Q: What surface of the target does the binder cover?

A: It lies over a patch of strands and loops on a BclA C-terminal domain-containing protein from Syntrophomonadaceae, of which the chain shown may be one domain. The binder is a minibinder of 64 residues with three helices. Every structure and every change in binding described here is a computer model's prediction, not an observation.

Q: These are the starting sequences.

Target: MKIWDISAGAQGVRYRQGRSKPAGHRKAKAGTNNRNINTSRTPLAGITPSESLEAPYLNTSSLGAWGYVYQLGSQTVAVGSNVTFTDNGPLNGIVHMPGGPTIEVTMDGVYKIEFAVYTSQNNPQDWAVVINGVARARFNSAGQTLVAATILNLNAQDRVTIRNVNTIPDPARLREGDVISAYVLIYKLDS

Binder: MKSKELNKKIQKAMQEFGKEIAKKDLTSEERDEIWDMMSKLARSASEEDFEKYEKELDEYLDKI

The two are predicted to dock like this:
Amino acid sequence: MKIWDISAGAQGVRYRQGRSKPAGHRKAKAGTNNRNINTSRTPLAGITPSESLEAPYLNTSSLGAWGYVYQLGSQTVAVGSNVTFTDNGPLNGIVHMPGGPTIEVTMDGVYKIEFAVYTSQNNPQDWAVVINGVARARFNSAGQTLVAATILNLNAQDRVTIRNVNTIPDPARLREGDVISAYVLIYKLDS
Amino acid sequence: MKSKELNKKIQKAMQEFGKEIAKKDLTSEERDEIWDMMSKLARSASEEDFEKYEKELDEYLDKI
């Protein structure tokens, strides 16, 4: 059993976002909601505009995320199986283990996900963008080439794969040679 | 040092480690360890954390 096939399981607790239990009705109180005593004295106390408008808000919102992963040479992808990618290109805020299928985002956000699959067979094939094991967007190729994209809201630690979702048992054979036969481009669109 | 410069350092390190990892013939356990270290590196929020995790992964890859 390969770790990147189960790397979501290797972290064990990384994607338990759906099981957040109410911690009772214990309110996390802002610890200093008192002592606005000075507000009644000086009507100008609310004017510190330039400092709060500029620095920390803009710097925080400018961080991005992007990733490029690709497959060199052939592979056979059975129905229900994910594409594996031999190589990493540039990665920022994205985790991928070379040779594995899984691409993990590290930040909440709105992401564009583009992928391509180039096969040696000339028959229609169905492919899906899969998030945490659930197909979120499905595409059909007309032949040997599929280039497709989608936009999805993702949470930190969400895991992206590209799956063969053919309705008949028809494995895909990716192109042979010293060529990119599949890739994923993923990047965060919101700031 | 600014956070944009830290992000550039992380990006470069992730790409360089990725090239090195792609050349290795790894066991399942080694792949687990490397995944955890890469994840920490990618999530680094300070120069101190980045340098710590970069060194940790570099030393691990040298041993295997």

How do they meet?

A: On the binder's first helix, Gln11 rests against target Trp66, Ile21 against Met97 and Pro98, and Ala22 against Pro98. On its second helix, Arg31 reaches target Trp4 and Met97, Ile34 touches Met97, and Trp35 covers Val95, His96, Met97 and Glu104. Binder Arg43 forms a salt bridge with target Glu104 and leans on Thr106. Each step mutates the running best, initially this design, and is compared with it.

Q: What does Asp36Leu do in the binder's second helix?

A: It is computed to be unfavorable. Asp36 has no lasting partner on the target, yet with leucine the model cannot place the binder reliably. Exposing a greasy side chain in place of a charge may be costly, but the contacts offer no explanation.

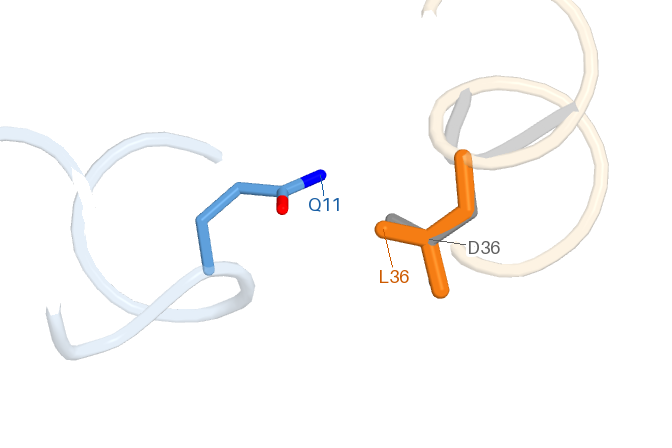
Asp36Leu is shown near target Gln11, with the old side chain gray, the new one orange and target residues blue. Only one of the repeated predictions is pictured each time, with dashes for its possible hydrogen bonds; the discussion ignores those that don't recur across predictions.

Q: And Ile34His, in the same helix?

A: The mutation is computed to be strongly unfavorable. Ile34 lies against target Met97, and the variant has no dependable docking position. A polar imidazole ring is probably a poor substitute for branched hydrocarbon beside a methionine.

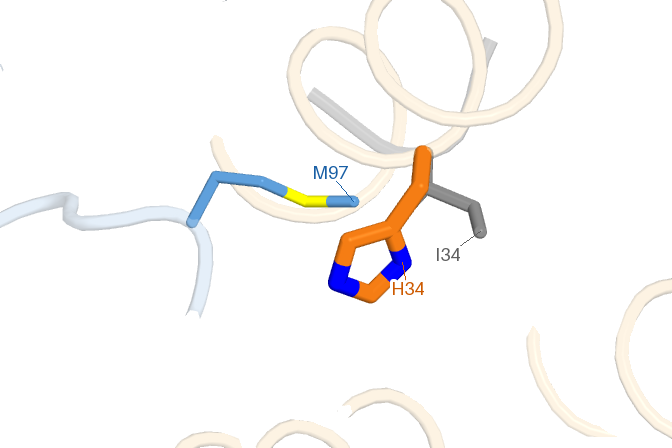
Ile34His is shown with target Met97.

Q: How does Gln11Asp/Met38Lys fare?

A: This pair is computed to be very unfavorable. Binder Gln11 sits on target Trp66, while Met38 grazes Asn88, Val95 and His96. With both mutated, the placement becomes uncertain. Each puts a charge at the interface, where shedding water may be expensive, but their effects cannot be separated.

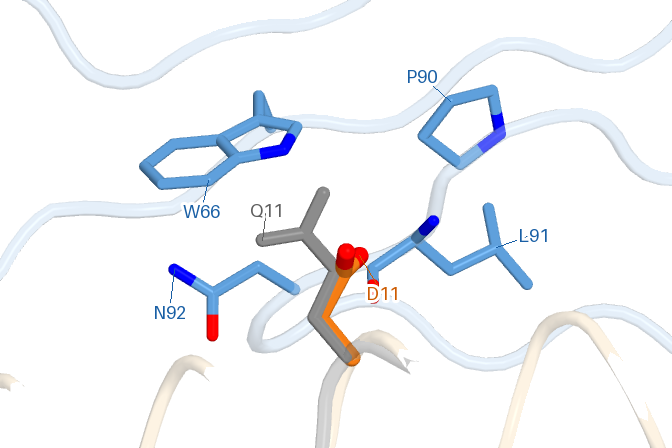
Gln11Asp is shown with target Trp66, Pro90, Leu91 and Asn92.

Q: What about Gln11Lys/Ala42Met?

A: It is computed to be unfavorable by a wide margin, and no trustworthy complex emerges. Lysine replaces the neutral amide beside target Trp66, and methionine needs more room than Ala42, which just brushes target Val95 and Thr106. Both charges tried at position 11 come with a second mutation, so neither is shown to be harmful by itself.

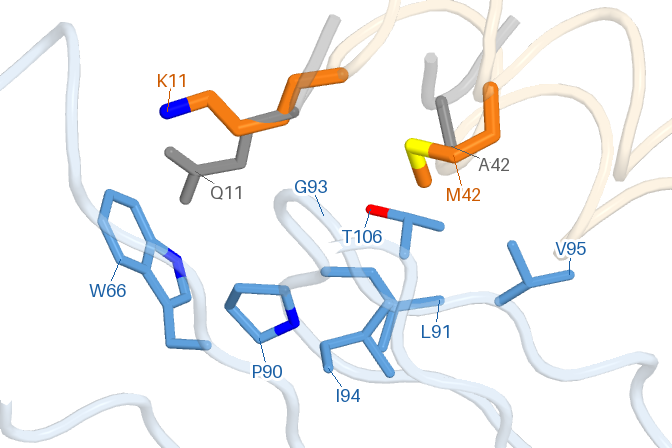
Gln11Lys/Ala42Met is shown with target residues including Trp66, Leu91, Val95 and Thr106.

Q: What follows from Ile21Thr/Arg31Gln?

A: The step is computed to be unfavorable, with the binder's position left in doubt. Ile21 contacts target Met97 and Pro98, and Arg31 contacts Trp4 and Met97. Both replacements are smaller and offer less hydrocarbon, so thinner cover over Met97 is a plausible cause, though either could be responsible.

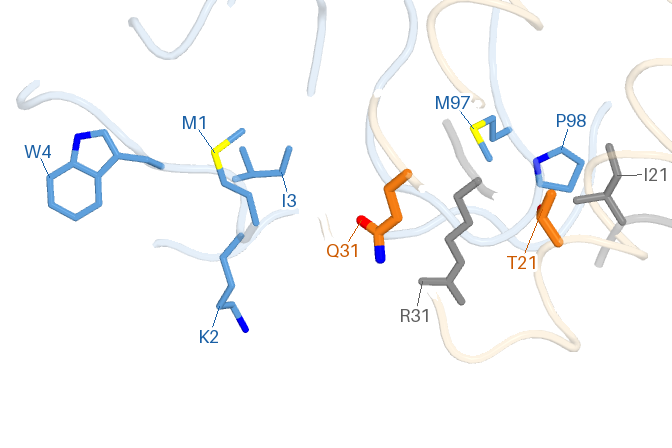
Ile21Thr/Arg31Gln is shown with target residues including Trp4, Met97 and Pro98.

Q: And Lys24Arg/Asp25Ser, in the loop after the binder's first helix?

A: Together they are computed to be unfavorable. Neither original residue holds on to the target, yet the variant docks unreliably. The contacts do not explain this, although the loop might help set the angle between the helices.

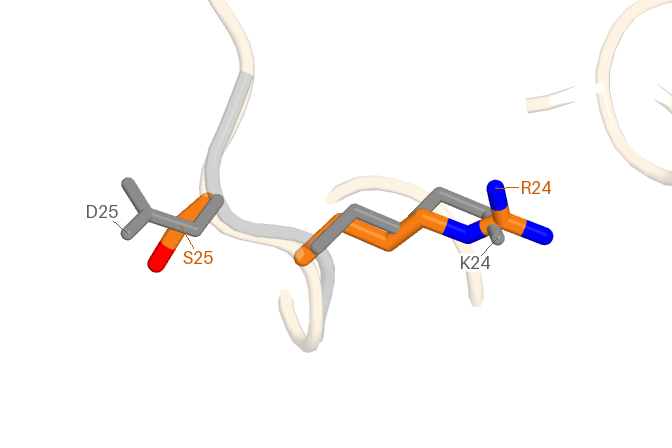
Lys24Arg/Asp25Ser is shown with no target residue near enough to draw.

Q: What happens with Lys63Ala, near the end of the binder's third helix?

A: It is computed to be favorable, and the variant becomes the running best. Neither lysine nor alanine makes a stable contact with the target, so any benefit is presumably indirect, perhaps through alanine's preference for helices.

The binder also shifts on the target. Binder Asn7 now lies against target Leu63, Gln11 against Asn92, and Trp35 extends to Thr102. Ile21 keeps Pro98 as its partner, and Arg43 keeps Thr106.

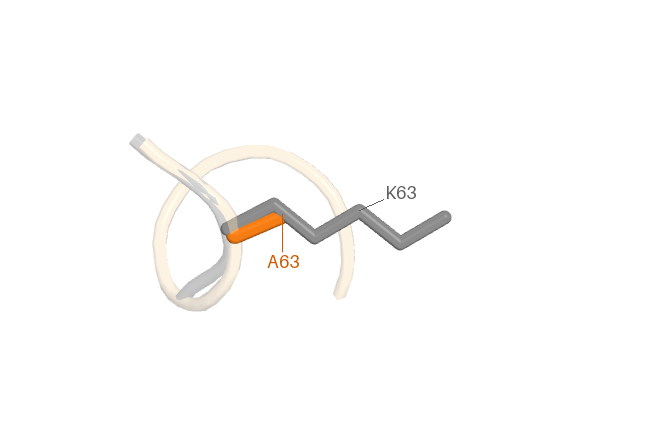
Lys63Ala is shown with no target residue within drawing range.

Q: With Ala63 carried forward, what does Glu16Leu do in the first helix?

A: It is computed to be about neutral, so the running best stays. Glu16 only skims target Arg19, and leucine finds no regular partner as the binder adjusts its position. That fleeting approach between opposite charges appears to contribute little.

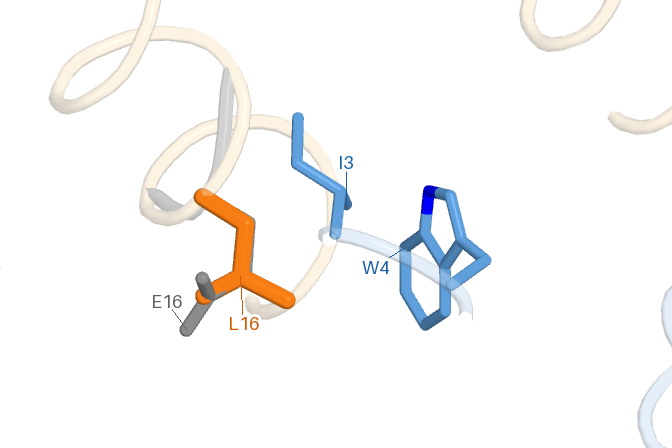
Glu16Leu is shown with target Ile3 and Trp4.

Q: How about Ser39His in the second helix?

A: That mutation is computed to be highly unfavorable. Ser39 lightly touches target Val95 and Glu104, whereas histidine presses against Glu104 and hydrogen bonds to it. However, the binder moves, and its Ala22 loses target Pro98. The larger ring may gain its local bond at the expense of the wider fit.

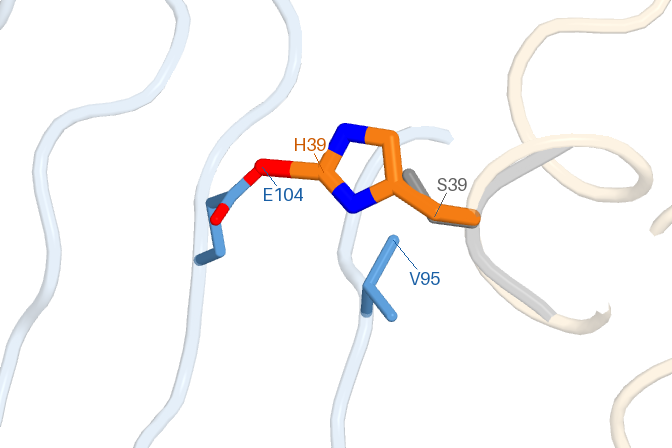
Ser39His is shown with target Val95 and Glu104.

Q: What is the effect of Gly18Val in the first helix?

A: The effect is computed to be strongly unfavorable. Gly18 sits just within reach of target Asn88 and Pro98, and with valine the model finds no convincing arrangement. Having no side chain probably lets the helix approach closely, and a branched one would crowd that space.

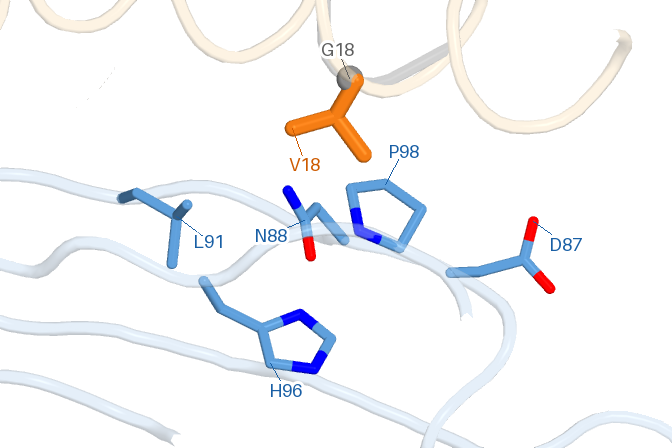
Gly18Val is shown with target Asp87, Asn88, Leu91, His96 and Pro98.

Q: And Met14Asp, a turn earlier?

A: It is computed to be very unfavorable, leaving the complex poorly defined. Met14 makes glancing contact with target Leu91, Ile94 and Val95. These hydrophobic side chains offer a carboxylate nothing to replace its water, which likely explains why so light a contact matters.

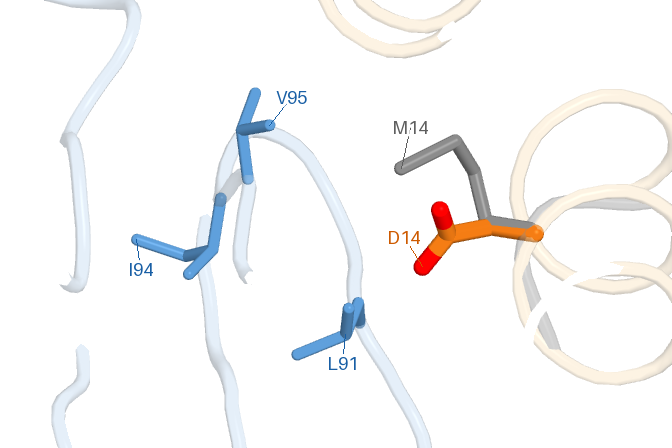
Met14Asp is shown with target Leu91, Ile94 and Val95.

Q: What does Ile21Leu do?

A: The swap is computed to be heavily unfavorable. Ile21 rests on target Pro98, and the leucine variant cannot be positioned with confidence. Leucine has the same size and similar hydrophobicity but branches farther from the backbone, so shape seems to count. Threonine, tried earlier in a pair, keeps the branching but is smaller and polar.

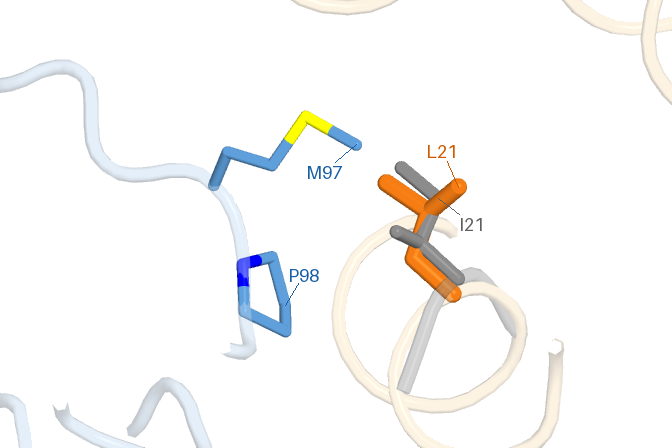
Ile21Leu is shown with target Met97 and Pro98.

Q: How does Asn7Asp/Glu54Asp, in the first and third helices, come out?

A: It is computed to be unfavorable. Asn7 leans on target Leu63, but in the shifted complex Asp7 only grazes Ser62 and Asn92. Binder Asp54 gains a salt bridge to target Arg26, where Glu54 has no consistent contact. The lost packing, or aspartate's weaker taste for helices, may outweigh that bridge.

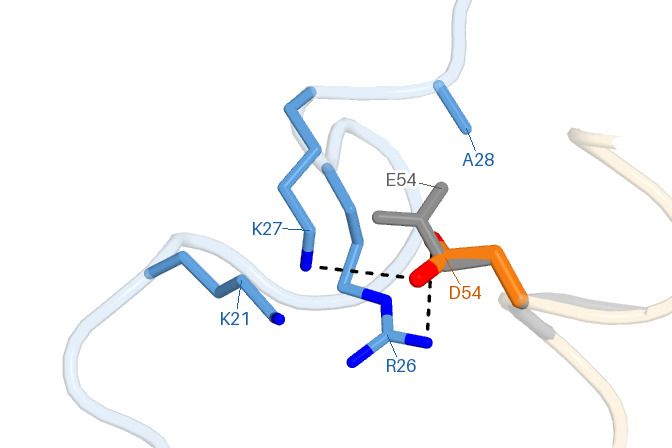
Glu54Asp is shown with target Lys21, Arg26, Lys27 and Ala28.

Q: What about Lys9Glu/Arg43Thr?

A: The combination is computed to be sharply unfavorable, and its docking is uncertain. Binder Lys9 brushes target Ala23, Gly24 and His25, while Arg43 lies on Thr106. Threonine may be too short to keep that contact, but the charge reversal at position 9 could matter too.

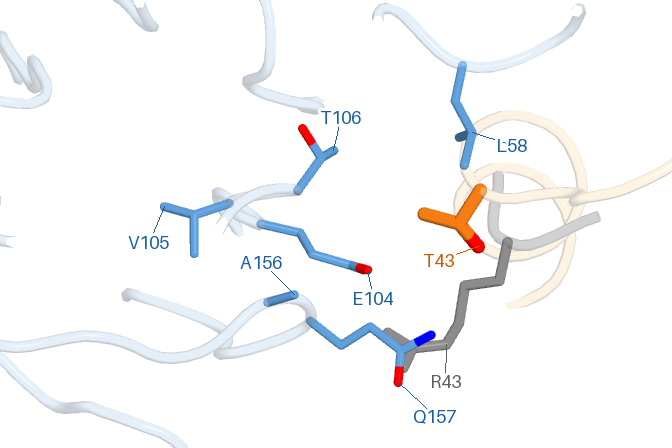
Arg43Thr is shown with target residues including Glu104, Thr106 and Gln157.

Q: And Lys9Tyr/Phe50Trp?

A: These two are computed to be strongly unfavorable, with no reliable placement. Tyrosine puts a ring where Lys9 skims target Ala23 through His25. Phe50, in the third helix, has no persistent target contact, so tryptophan might disturb the binder's own packing. Both variants at position 9 remove a positive charge, but neither isolates that change.

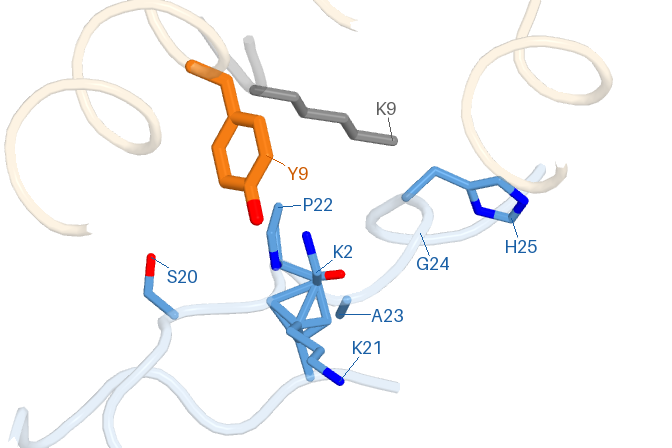
Lys9Tyr is shown with target residues including Ala23, Gly24 and His25.

Q: What comes of Lys2Arg/Glu47Tyr?

A: The result is computed to be unfavorable. At the binder's tip, arginine touches target Leu63 as lightly as lysine does. In the third helix, tyrosine gives up Glu47's faint contact with target Gly24, and the binder moves. Such small contact changes do not readily account for the outcome.

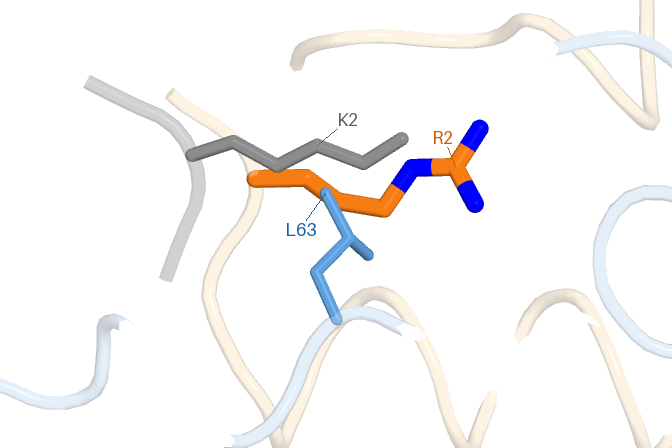
Lys2Arg is shown with target Leu63.

Q: How does Ala22Leu fare in the first helix?

A: It is computed to be markedly unfavorable. Leucine still meets target Pro98, but the binder is displaced: its Ile21 loses Pro98, and its Gln11 trades Asn92 for Leu91. The extra bulk probably levers the helix out of position.

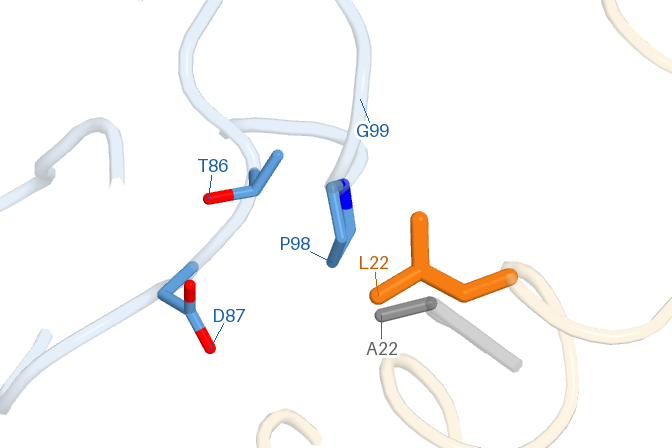
Ala22Leu is shown with target Thr86, Asp87, Pro98 and Gly99.

Q: What does Met1Gly/Trp35Phe do?

A: The pair is computed to be strongly favorable and becomes the running best. Glycine gives up Met1's contact with target Asn59. Phe35 keeps tryptophan's contacts with target Val95, Met97, Thr102 and Glu104, drops His96 and adds Arg159.

As the binder resettles, its Gln11 hydrogen bonds to target Asn92, Met14 closes onto Val95, and Asp36 forms a salt bridge with Arg159, although Ile21 leaves Pro98. The smaller ring may allow a closer fit, but neither mutation is tested alone, so the credit belongs to the pair.

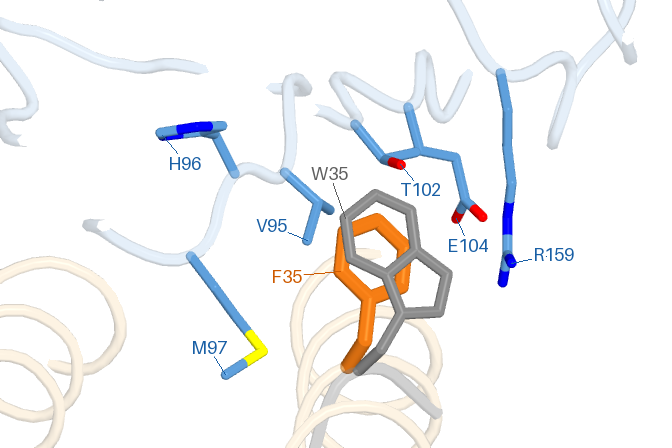
Trp35Phe is shown with target Val95, His96, Met97, Thr102, Glu104 and Arg159.

Q: Which design is best overall?

A: It carries Met1Gly/Trp35Phe/Lys63Ala. It is computed to be far more favorable than the start, and its interface is predicted with confidence.

Final binder: GKSKELNKKIQKAMQEFGKEIAKKDLTSEERDEIFDMMSKLARSASEEDFEKYEKELDEYLDAI

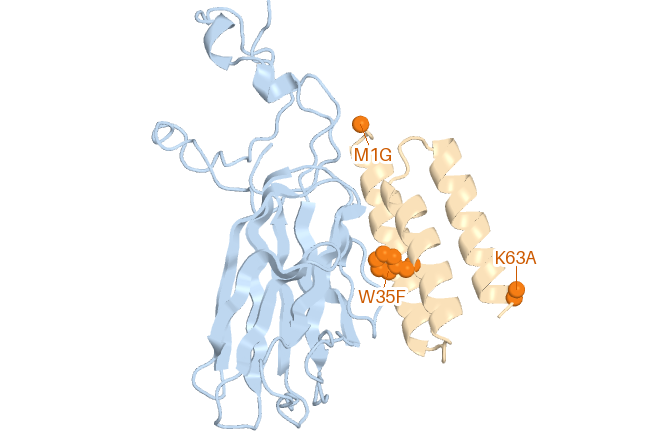
The whole final complex is shown with the target pale blue, the binder pale orange and the side chains that differ from the start as orange spheres.

Q: What does this target want from a binder?

A: The predictions favor a close hydrophobic fit over target Val95, Met97 and Pro98. Binder Ile21, Ile34, Phe35 and Met38 surround Met97, while Met14 and Phe35 cover Val95. Binder Arg31 lies along Met97 and Gly99 and hydrogen bonds to the backbone of Pro98.

Polar side chains suit the rim. Binder Asn7 and Gln11 hydrogen bond to target Asn92, Ser39 bonds to Glu104, and Asp36 pairs with Arg159. Binder Arg43 rests on target Thr106 and Gln157, and Lys2 and Asn7 on Leu63.

Single mutations argue for nonpolar residues at binder positions 14 and 34, isoleucine's shape at 21, aspartate over leucine at 36, and small residues at 18, 22 and 39. Phenylalanine at 35 is favored in company with Gly1, and Ala63 seems to help indirectly. The predictions discourage charge against the hydrophobic patch, bulk where the helices approach closely, and new polar contacts that cost existing packing.